The nanobody covers a patch of strands and connecting loops on a DUF1653 domain-containing protein from Bacillus, a surface that mixes aromatic side chains with charges of both signs. Every structure and effect reported here comes from computational prediction, and none from measurement.

Target sequence: MNKVNLKMQEAVLHLNKYDSSSKSAQDAQKLLNALKDTYDVVGFQFRHYKGGLYKVIGEAIHTETEEKLVIYEDHDGVLWARPKEMFFGKVIIDGKEIKRFTKID

Starting nanobody: QVQLQESGGGLVQPGGSLRLSCAASGRTFSHYTMGWFRQAPGKGREFVASIGSNGVYTDYTDSVKGRFTISRDNAKNTMYLQMNNLKPEDTATYYCARFGDDDNVDSVSYVTHWGQGTQVTVSS

Modelled complex:
């Protein structure tokens, strides 16, 4: 757990304890949620259901479409981009829903 | 540097069978989705089949389903295409292909490495 994320979580919990409806507490919760998403994704490896192993190196926003993208690296260091919704989405294989990518701890 | 070398092509009568092999050099074969493309004279390369890095997920173009079987042996760094019930329209140069991404494996644009090709001719 990143020290910054832990300290922000503690700050949000403290604010929510005393006034969870305040604008400051709501803004802090939004920032904490954004940090949690980044913390749990960037720098981790993910396995595609077809077997390929990739490392997520970041997220980006497509300048023309405004679509959020996950940027990931293959074994040769080549960077690939995929819409975030698709990266974390599911596919249907033989009538079963499976994750397109699964995080490797 | 990765090199891919196909073998097993030849001349066969309609209804016959051939088995193509693709030998990969280098240490990374088992990390990548692999596939077969083919190119008839005067046409572009078209997708035939693909197989995921662990050999579990395969895909085929419609015209070869039920007749062709893709497989791989990661210990031997080799991919295979078993072609049964061959038809004259299967006549083409067959290319081994390696992909960097697992999702767009029916497109030539996502092939990172090609073999030199092996000729398959189906003629009566």
């Amino acid at each position: 757990m990143n020290k910054v994320n832990l300290k922000m979580q503690e700050a949000v919990l403290h604010l929510n304890k005393y006034d969870s409806s305040s604008k400051s507490a709501q803004d802090a919760q939004k920032l904490l949620n954004a940090l949690k998403d980044t913390y749990d994704v960037v720098g981790f490896q993910f396995r595609h259901y077809k077997g390929g192993l990739y490392k997520v190196i970041g997220e980006a926003i497509h300048t023309e479409t405004e679509e959020k993208l996950v940027i990931y690296e293959d074994h040769d260091g080549v960077l690939w981009a995929r819409p975030k919704e698709m990266f974390f989405g599911k596919v249907i294989i033989d009538g079963k829903e499976i994750k397109r990518f699964t995080k490797i701890d | 540097q990765v090199q891919l070398q196909e073998s097993g092509g030849g001349l066969v009568q309609p209804g016959g069978s051939l088995r193509l092999s693709c030998a990969a050099s280098g240490r990374t074969f088992s990390h990548y989705t692999m596939g077969w493309f083919r190119q008839a004279p005067g046409k572009g390369r078209e997708f035939v089949a693909s197989i995921g890095s662990n050999g579990v997920y395969t895909d085929y173009t419609d015209s070869v389903k039920g007749r062709f079987t893709i497989s791989r042996d990661n210990a031997k760094n080799t991919m295979y295409l078993q072609m049964n019930n061959l038809k004259p329209e299967d006549t083409a140069t067959y290319y081994c292909a390696r992909f960097g991404d697992d999702d767009n494996v029916d497109s030539v644009s996502y092939v990172t490495h090609w073999g030199q090709g092996t000729q398959v001719t189906v003629s009566s």

Residues are numbered sequentially along each chain, without an antibody numbering scheme. At the start, the binder's CDR1 lies against the target's His75 and Asp76, and CDR2 follows the target loop from Tyr49 to Gly51. CDR3 spreads over the target's His48, Tyr54 and Trp80, with binder Asp101 and Asp103 facing the target's arginines. Each variant is built on the best design so far and compared with it.

The first variant combines H31M, S53A and D102P. Binder His31 in CDR1 rests on target His75, and Ser53 in CDR2 hydrogen-bonds to the backbone of target Lys50 and Gly51. Asp102 in CDR3 lies against target His48, Lys50 and Tyr54, with hydrogen bonds to Lys50, Gly52 and Tyr54. Under these mutations, predicted affinity for the target goes up, and all three are carried forward. Met31 stays on target His75, Ala53 and Pro102 keep backbone bonds to target Lys50, and binder Asn54 now engages that lysine too. Several polar contacts disappear, so a better backbone fit may outweigh them, though no single mutation can take the credit.

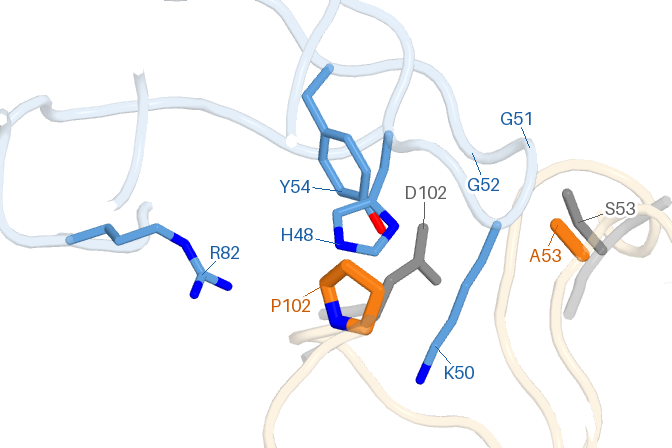
D102P and S53A near target His48, Lys50, Gly51 and Tyr54, with old side chains in gray, new ones in orange and target residues in blue. Each close-up shows one of several predicted models, with close polar atoms joined by dashes; the discussion ignores those that don't recur across predictions.

T33D changes a CDR1 threonine that only grazes target Lys50. With T33D applied to the binder, binding is predicted to go up, and the mutation is kept. Asp33 lies against the lysine and forms a salt bridge with it. Giving that positive charge a partner probably outweighs the lost contact between binder Thr112 and target Trp80.

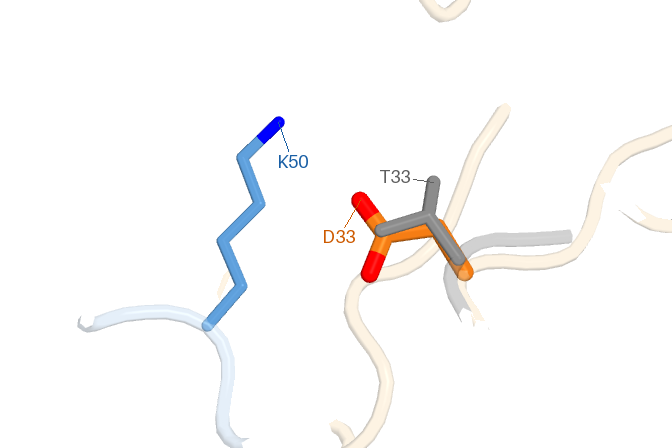
T33D beside target Lys50.

Y32L, G52Y and P102V come together, one in each CDR. Binder Tyr32 covers target Asp74 and His75 and hydrogen-bonds to the backbone of His75 and Asp76. Binder Gly52 brushes target Lys50, and Pro102 sits on target His48 and Tyr54. For the complex, this variant is a strongly affinity-reducing change in the prediction, and it is dropped. No reliable binding geometry emerges, so the damage cannot be traced to one mutation.

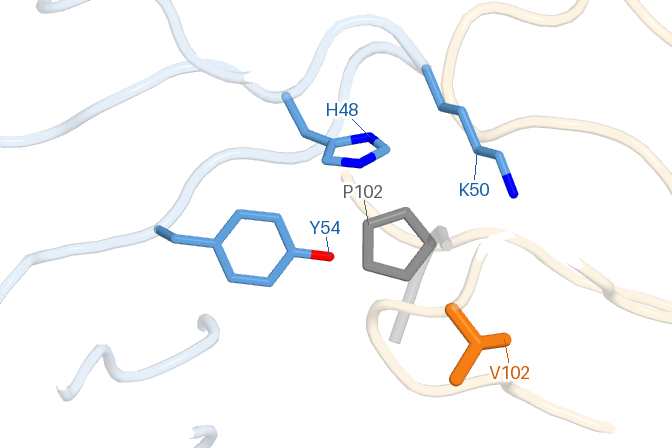
P102V with target His48, Lys50 and Tyr54.

Y32N alone replaces the tyrosine that lies along the target's Asp74 to Asp76 stretch. Engineered into the best design so far, it loosens predicted binding, and Tyr32 stays. Asn32 only skims those residues and target Tyr54, and new contacts elsewhere do not compensate. Asparagine is probably too short to supply the ring's packing or reach the same backbone atoms.

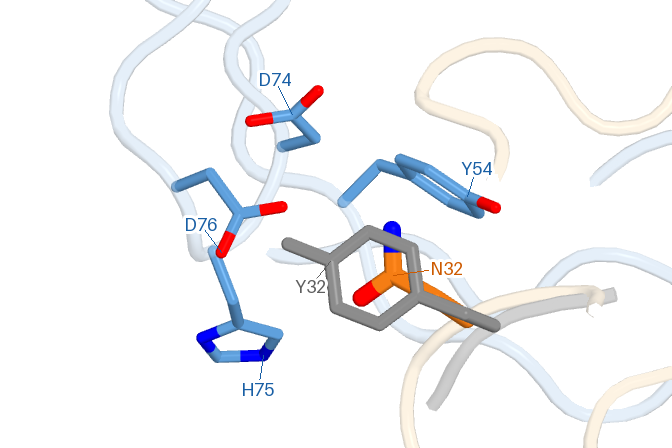
Y32N among target Tyr54, Asp74, His75 and Asp76.

G100Y adds a ring to a CDR3 glycine that lightly touches target Tyr54, Asp74 and Trp80. Under G100Y, computed affinity goes down, and the glycine is retained. Tyr100 settles on target Trp80, but binder Asp101 and Tyr110 lose their contact with it, and Asp101 also loses its hydrogen bond to target Tyr72. The ring seems to displace neighbors that already cover this surface.

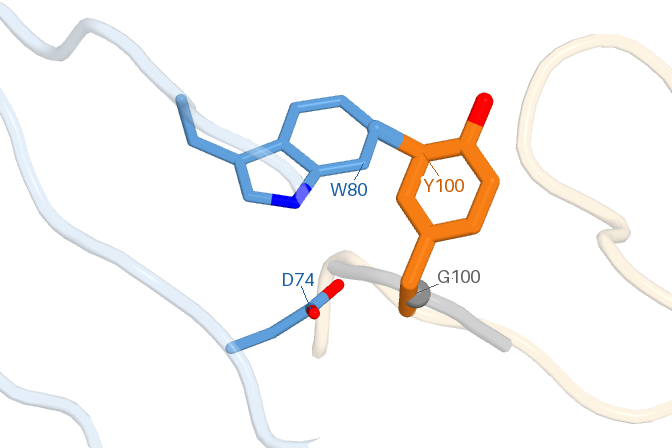
G100Y near target Asp74 and Trp80.

G52K alters the binder's CDR2 glycine at the edge of target Lys50. If it is applied, binding is expected to fall sharply, so it is set aside. The complex has no dependable modelled arrangement. A long side chain may not fit here, and its positive charge would also sit close to the target's lysine.

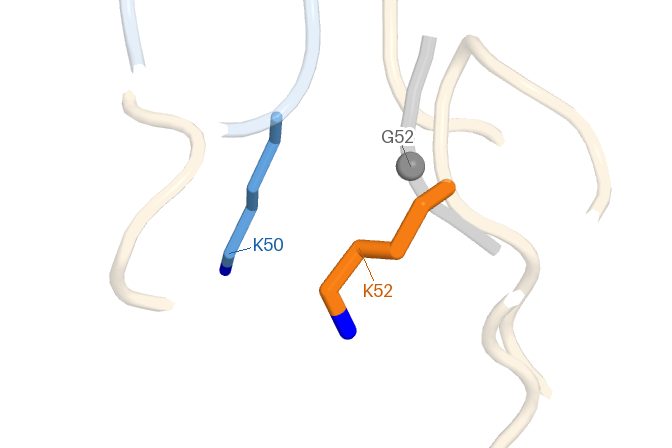
G52K next to target Lys50.

R98H replaces the arginine at the base of the binder's CDR3, which forms a salt bridge with target Asp76. This variant is predicted to be affinity-reducing, and Arg98 remains. His98 scarcely reaches the aspartate, although binder His113 picks up a hydrogen bond to it. Shorter and mostly uncharged, histidine is likely a poor substitute in this ion pair.

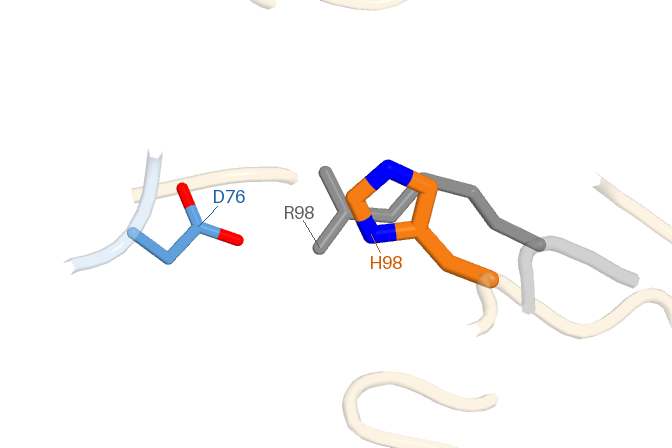
R98H opposite target Asp76.

D33Y swaps out the binder aspartate paired with target Lys50. Engineered into the best design so far, it greatly loosens modelled binding and is discarded. No convincing placement on the target is found. The earlier threonine bound in the model without a salt bridge, so the ring's bulk probably matters beyond the lost charge.

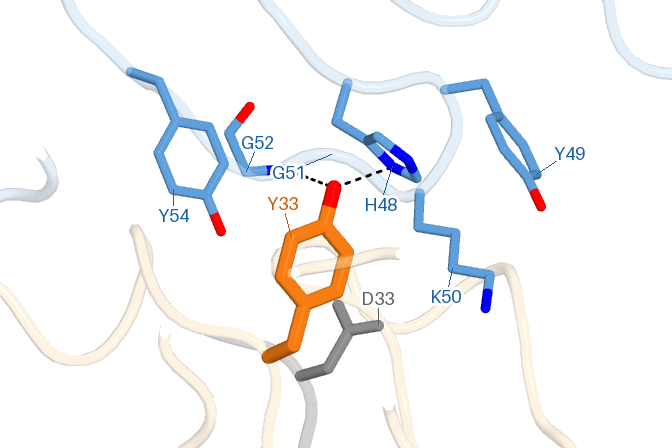
D33Y by the target's His48 to Gly52 segment and Tyr54.

G100S, P102L and Y110N all fall in CDR3. Binder Gly100 skims target Tyr54, Asp74 and Trp80, Pro102 rests on target His48 and Tyr54, and Tyr110 lies against target Trp80. Under this combination, predicted affinity drops steeply, and none of it is kept. The binder's position becomes uncertain. Changing glycine and proline together may reshape the loop, but the individual effects cannot be separated.

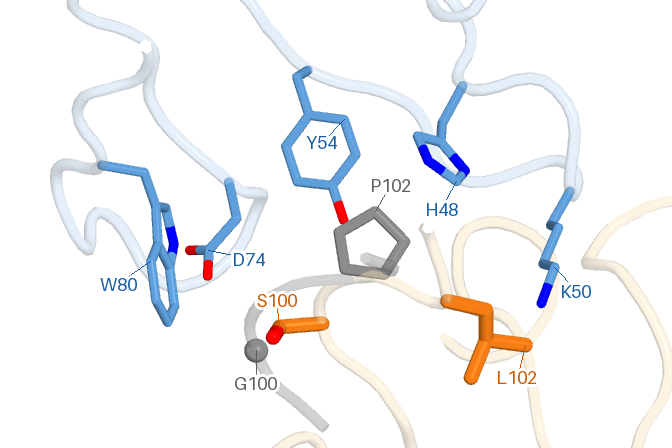
P102L and G100S with target His48, Lys50, Tyr54, Asp74 and Trp80.

G100F returns to the binder glycine beside target Tyr54, Asp74 and Trp80. If it is applied, binding is predicted to go down, and Gly100 again stays. Phe100 leans on target Trp80, while binder Tyr32 loses target His75 and Asp101 loses its bond to target Tyr72. Since tyrosine and phenylalanine both cost predicted affinity, ring size is a likelier problem than the hydroxyl.

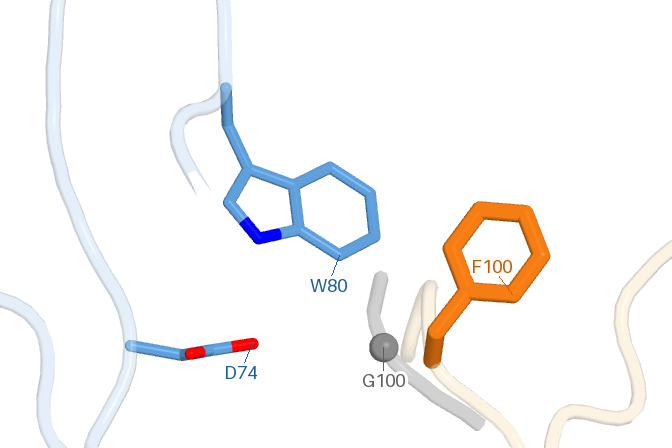
G100F near target Asp74 and Trp80.

Y57R changes the CDR2 tyrosine that spans target Tyr49, Lys50 and Ile93. For the binder in complex with the target, it is an affinity-reducing change in the model and is not adopted. Arg57 keeps target Ile93 and gains a salt bridge with target Asp94, but leaves Tyr49 and Lys50. The new ion pair apparently cannot repay the ring's broad packing.

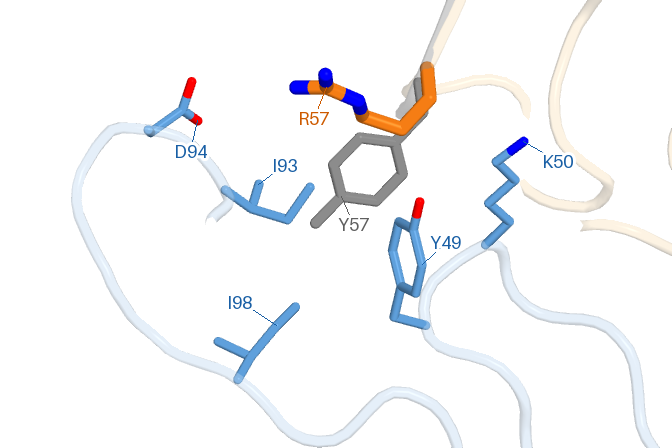
Y57R with target Tyr49, Lys50, Ile93 and Asp94.

P102S replaces the binder proline that sits on target His48 and Tyr54 and bonds through its backbone to target Lys50. Built into the best design so far, it loosens predicted binding, so proline stays. Ser102 trades packing on target Tyr54 for a hydrogen bond, and binder Asp33 loses its salt bridge with target Lys50. Proline's rigid ring may help hold the surrounding contacts in register.

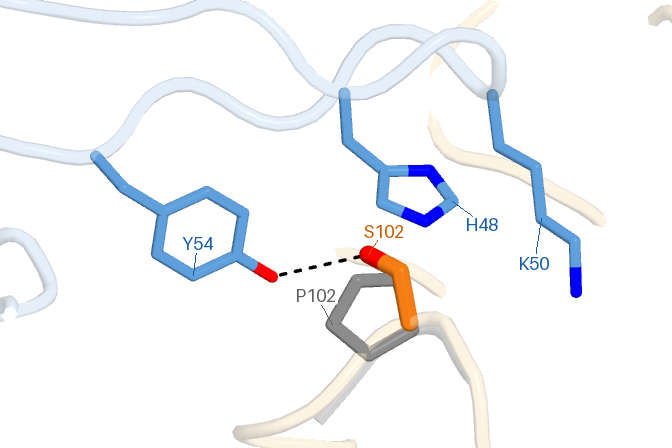
P102S with target His48, Lys50 and Tyr54.

V105S changes a CDR3 valine that makes only glancing contact with target Lys50. Under V105S, predicted affinity goes up, and this becomes the best design so far. Ser105 is just as marginal, while binder Asp103 gains contact with target Met86 and Asp101 loses its bond to target Tyr72. These contacts do not clearly explain the gain, though they suggest that the Tyr72 bond is dispensable.

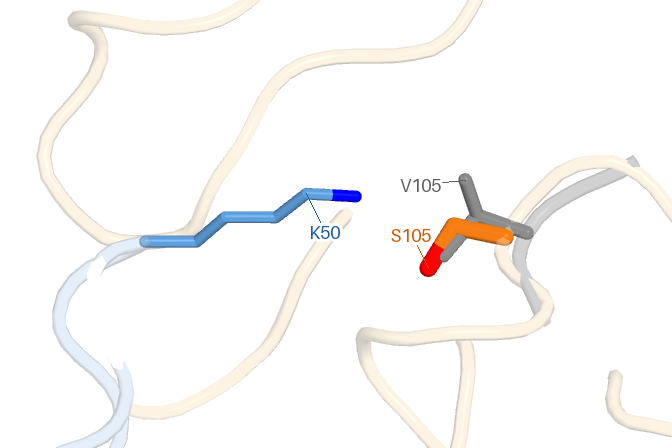
V105S beside target Lys50.

G52A adds a methyl group to the binder glycine bordering target Lys50. If it is applied, binding is expected to stay about flat, and the glycine is retained. Ala52 now rests against the lysine without clear benefit. Set beside the lysine and tyrosine variants, this suggests room for only a small side chain.

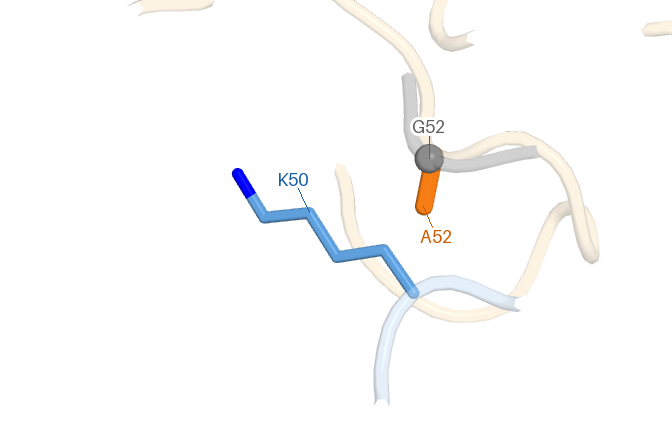
G52A next to target Lys50.

M31F, Y32H and D33W rewrite a stretch of CDR1. Binder Met31 touches target Leu53 and His75, Tyr32 lines target Asp74 to Asp76, and Asp33 pairs with target Lys50. For the complex, the variant is predicted to be strongly affinity-reducing, and it is dropped. No trustworthy bound structure results. Tryptophan at 33 may repeat the trouble seen with tyrosine, but the other mutations could contribute.

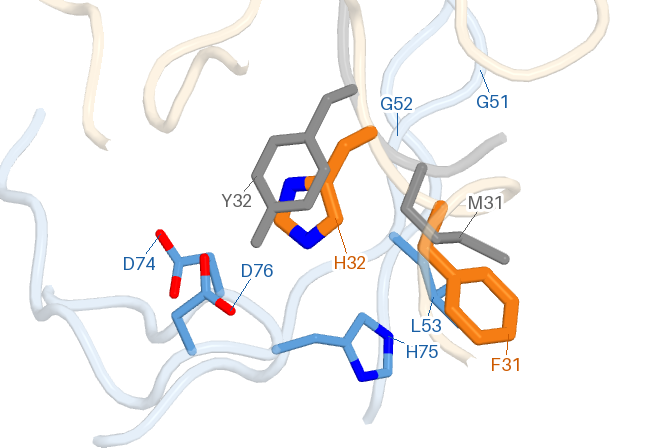
M31F and Y32H near target Leu53, Asp74, His75 and Asp76.

M31H, R98N and G100I are tried together. Binder Met31 contacts target Leu53 and His75, Arg98 pairs with target Asp76, and Gly100 brushes target Tyr54, Asp74 and Trp80. Engineered into the best design so far, they greatly loosen predicted binding and are not kept. His31 adds a hydrogen bond to target His75 and Ile100 meets target Trp80, but Asn98 has no lasting contact. The lost salt bridge and added bulk at 100 both echo earlier setbacks, although neither is isolated here.

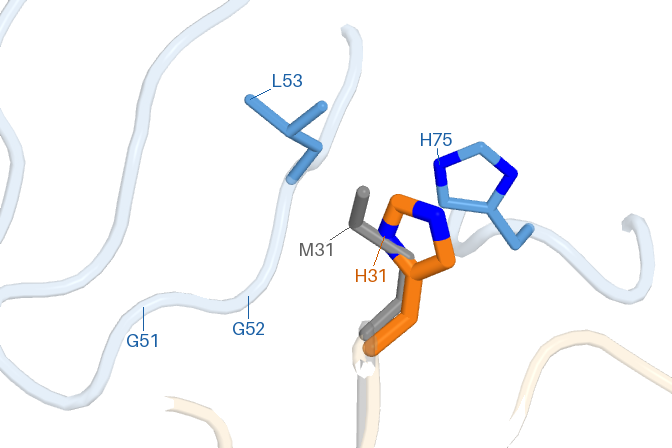
M31H with target Gly51, Gly52, Leu53 and His75.

M31L and G100Y, at the same binder sites by target His75 and Trp80, are joined by D103E. Binder Asp103 hydrogen-bonds to target His48, touches Met86, and forms salt bridges with Arg82 and Arg100. Under these mutations, computed affinity falls a long way, and the variant is discarded. Leu31 loses target Leu53, Tyr100 again takes the place of its neighbors on target Trp80, and Glu103 loses the bridge to target Arg82. The drop exceeds that for G100Y alone, so the longer acid or the leucine may add to it.

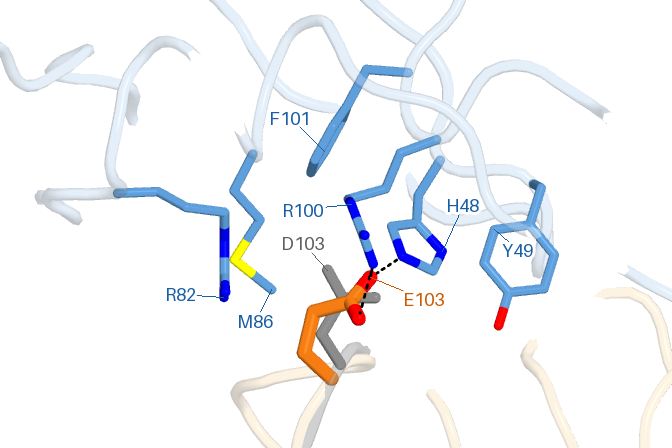
D103E among target His48, Arg82, Met86 and Arg100.

M31S, Y57V and P102Q replace binder residues that rest, respectively, on target Leu53 and His75, on Tyr49, Lys50 and Ile93, and on His48 and Tyr54. If they are applied, binding is predicted to go down, so the design stays as it was. Ser31 and Gln102 add hydrogen bonds, but Ser31 gives up target Leu53, Val57 loses target Ile93, and binder Tyr32 loses target Asp74. Taken together, the new polar contacts seem not to replace the lost packing.

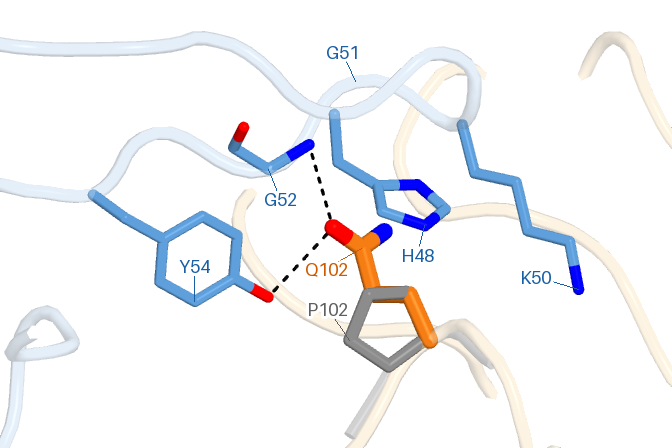
P102Q with target His48, Lys50, Gly52 and Tyr54.

A53M enlarges the CDR2 alanine that sits on target Gly51 and shares a backbone hydrogen bond with target Lys50. For the complex, it is a strongly affinity-reducing change in the prediction, and Ala53 stays. Met53 reaches target Gly51 and Gly52, but the backbone bond is gone, and binder Asp33 and Asn54 no longer lie against target Lys50. The longer side chain probably props the two loops apart.

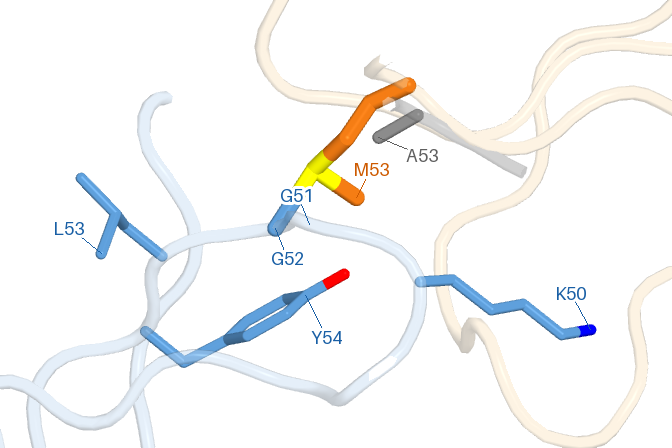
A53M along target Lys50, Gly51, Gly52, Leu53 and Tyr54.

The best design overall carries H31M, T33D, S53A, D102P and V105S. Its predicted binding is far better than that of the start, and its interface is modelled with confidence.

Final nanobody: QVQLQESGGGLVQPGGSLRLSCAASGRTFSMYDMGWFRQAPGKGREFVASIGANGVYTDYTDSVKGRFTISRDNAKNTMYLQMNNLKPEDTATYYCARFGDPDNSDSVSYVTHWGQGTQVTVSS

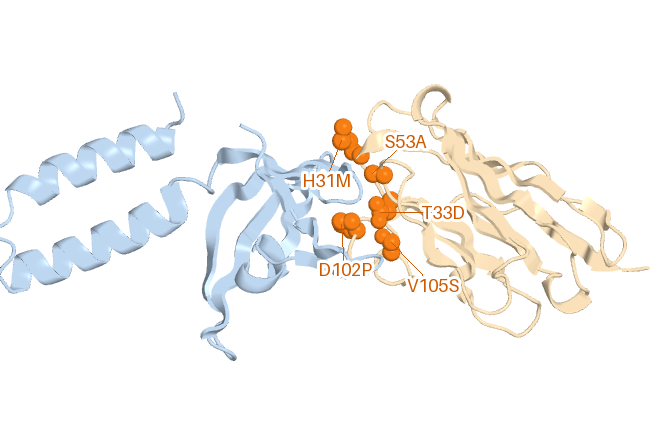
The whole final complex, with the target in pale blue, the binder in pale orange and the side chains that differ from the start as orange spheres.

The predictions favor a binder that closely surrounds target Lys50, with an aspartate at binder position 33, backbone hydrogen bonds from Ala53, Asn54 and Pro102, and Tyr57 extending to target Tyr49 and Ile93. At the target's His75 loop they favor Tyr32, with Arg98 pairing with target Asp76. The best design also places Asp101 and Asp103 against the target's arginines and Tyr110 on target Trp80. It carries Met31 and Ser105 as well, though the methionine is never tested alone and the serine's benefit is unexplained.

Binder positions 52, 53 and 100 fare best when small: glycine or alanine at 52, alanine at 53 and glycine at 100. The predictions argue against bulk at those sites or at 33, against losing the salt bridges to target Lys50 and Asp76, and against trading the packing of binder Tyr32, Tyr57 or Pro102 for new polar contacts.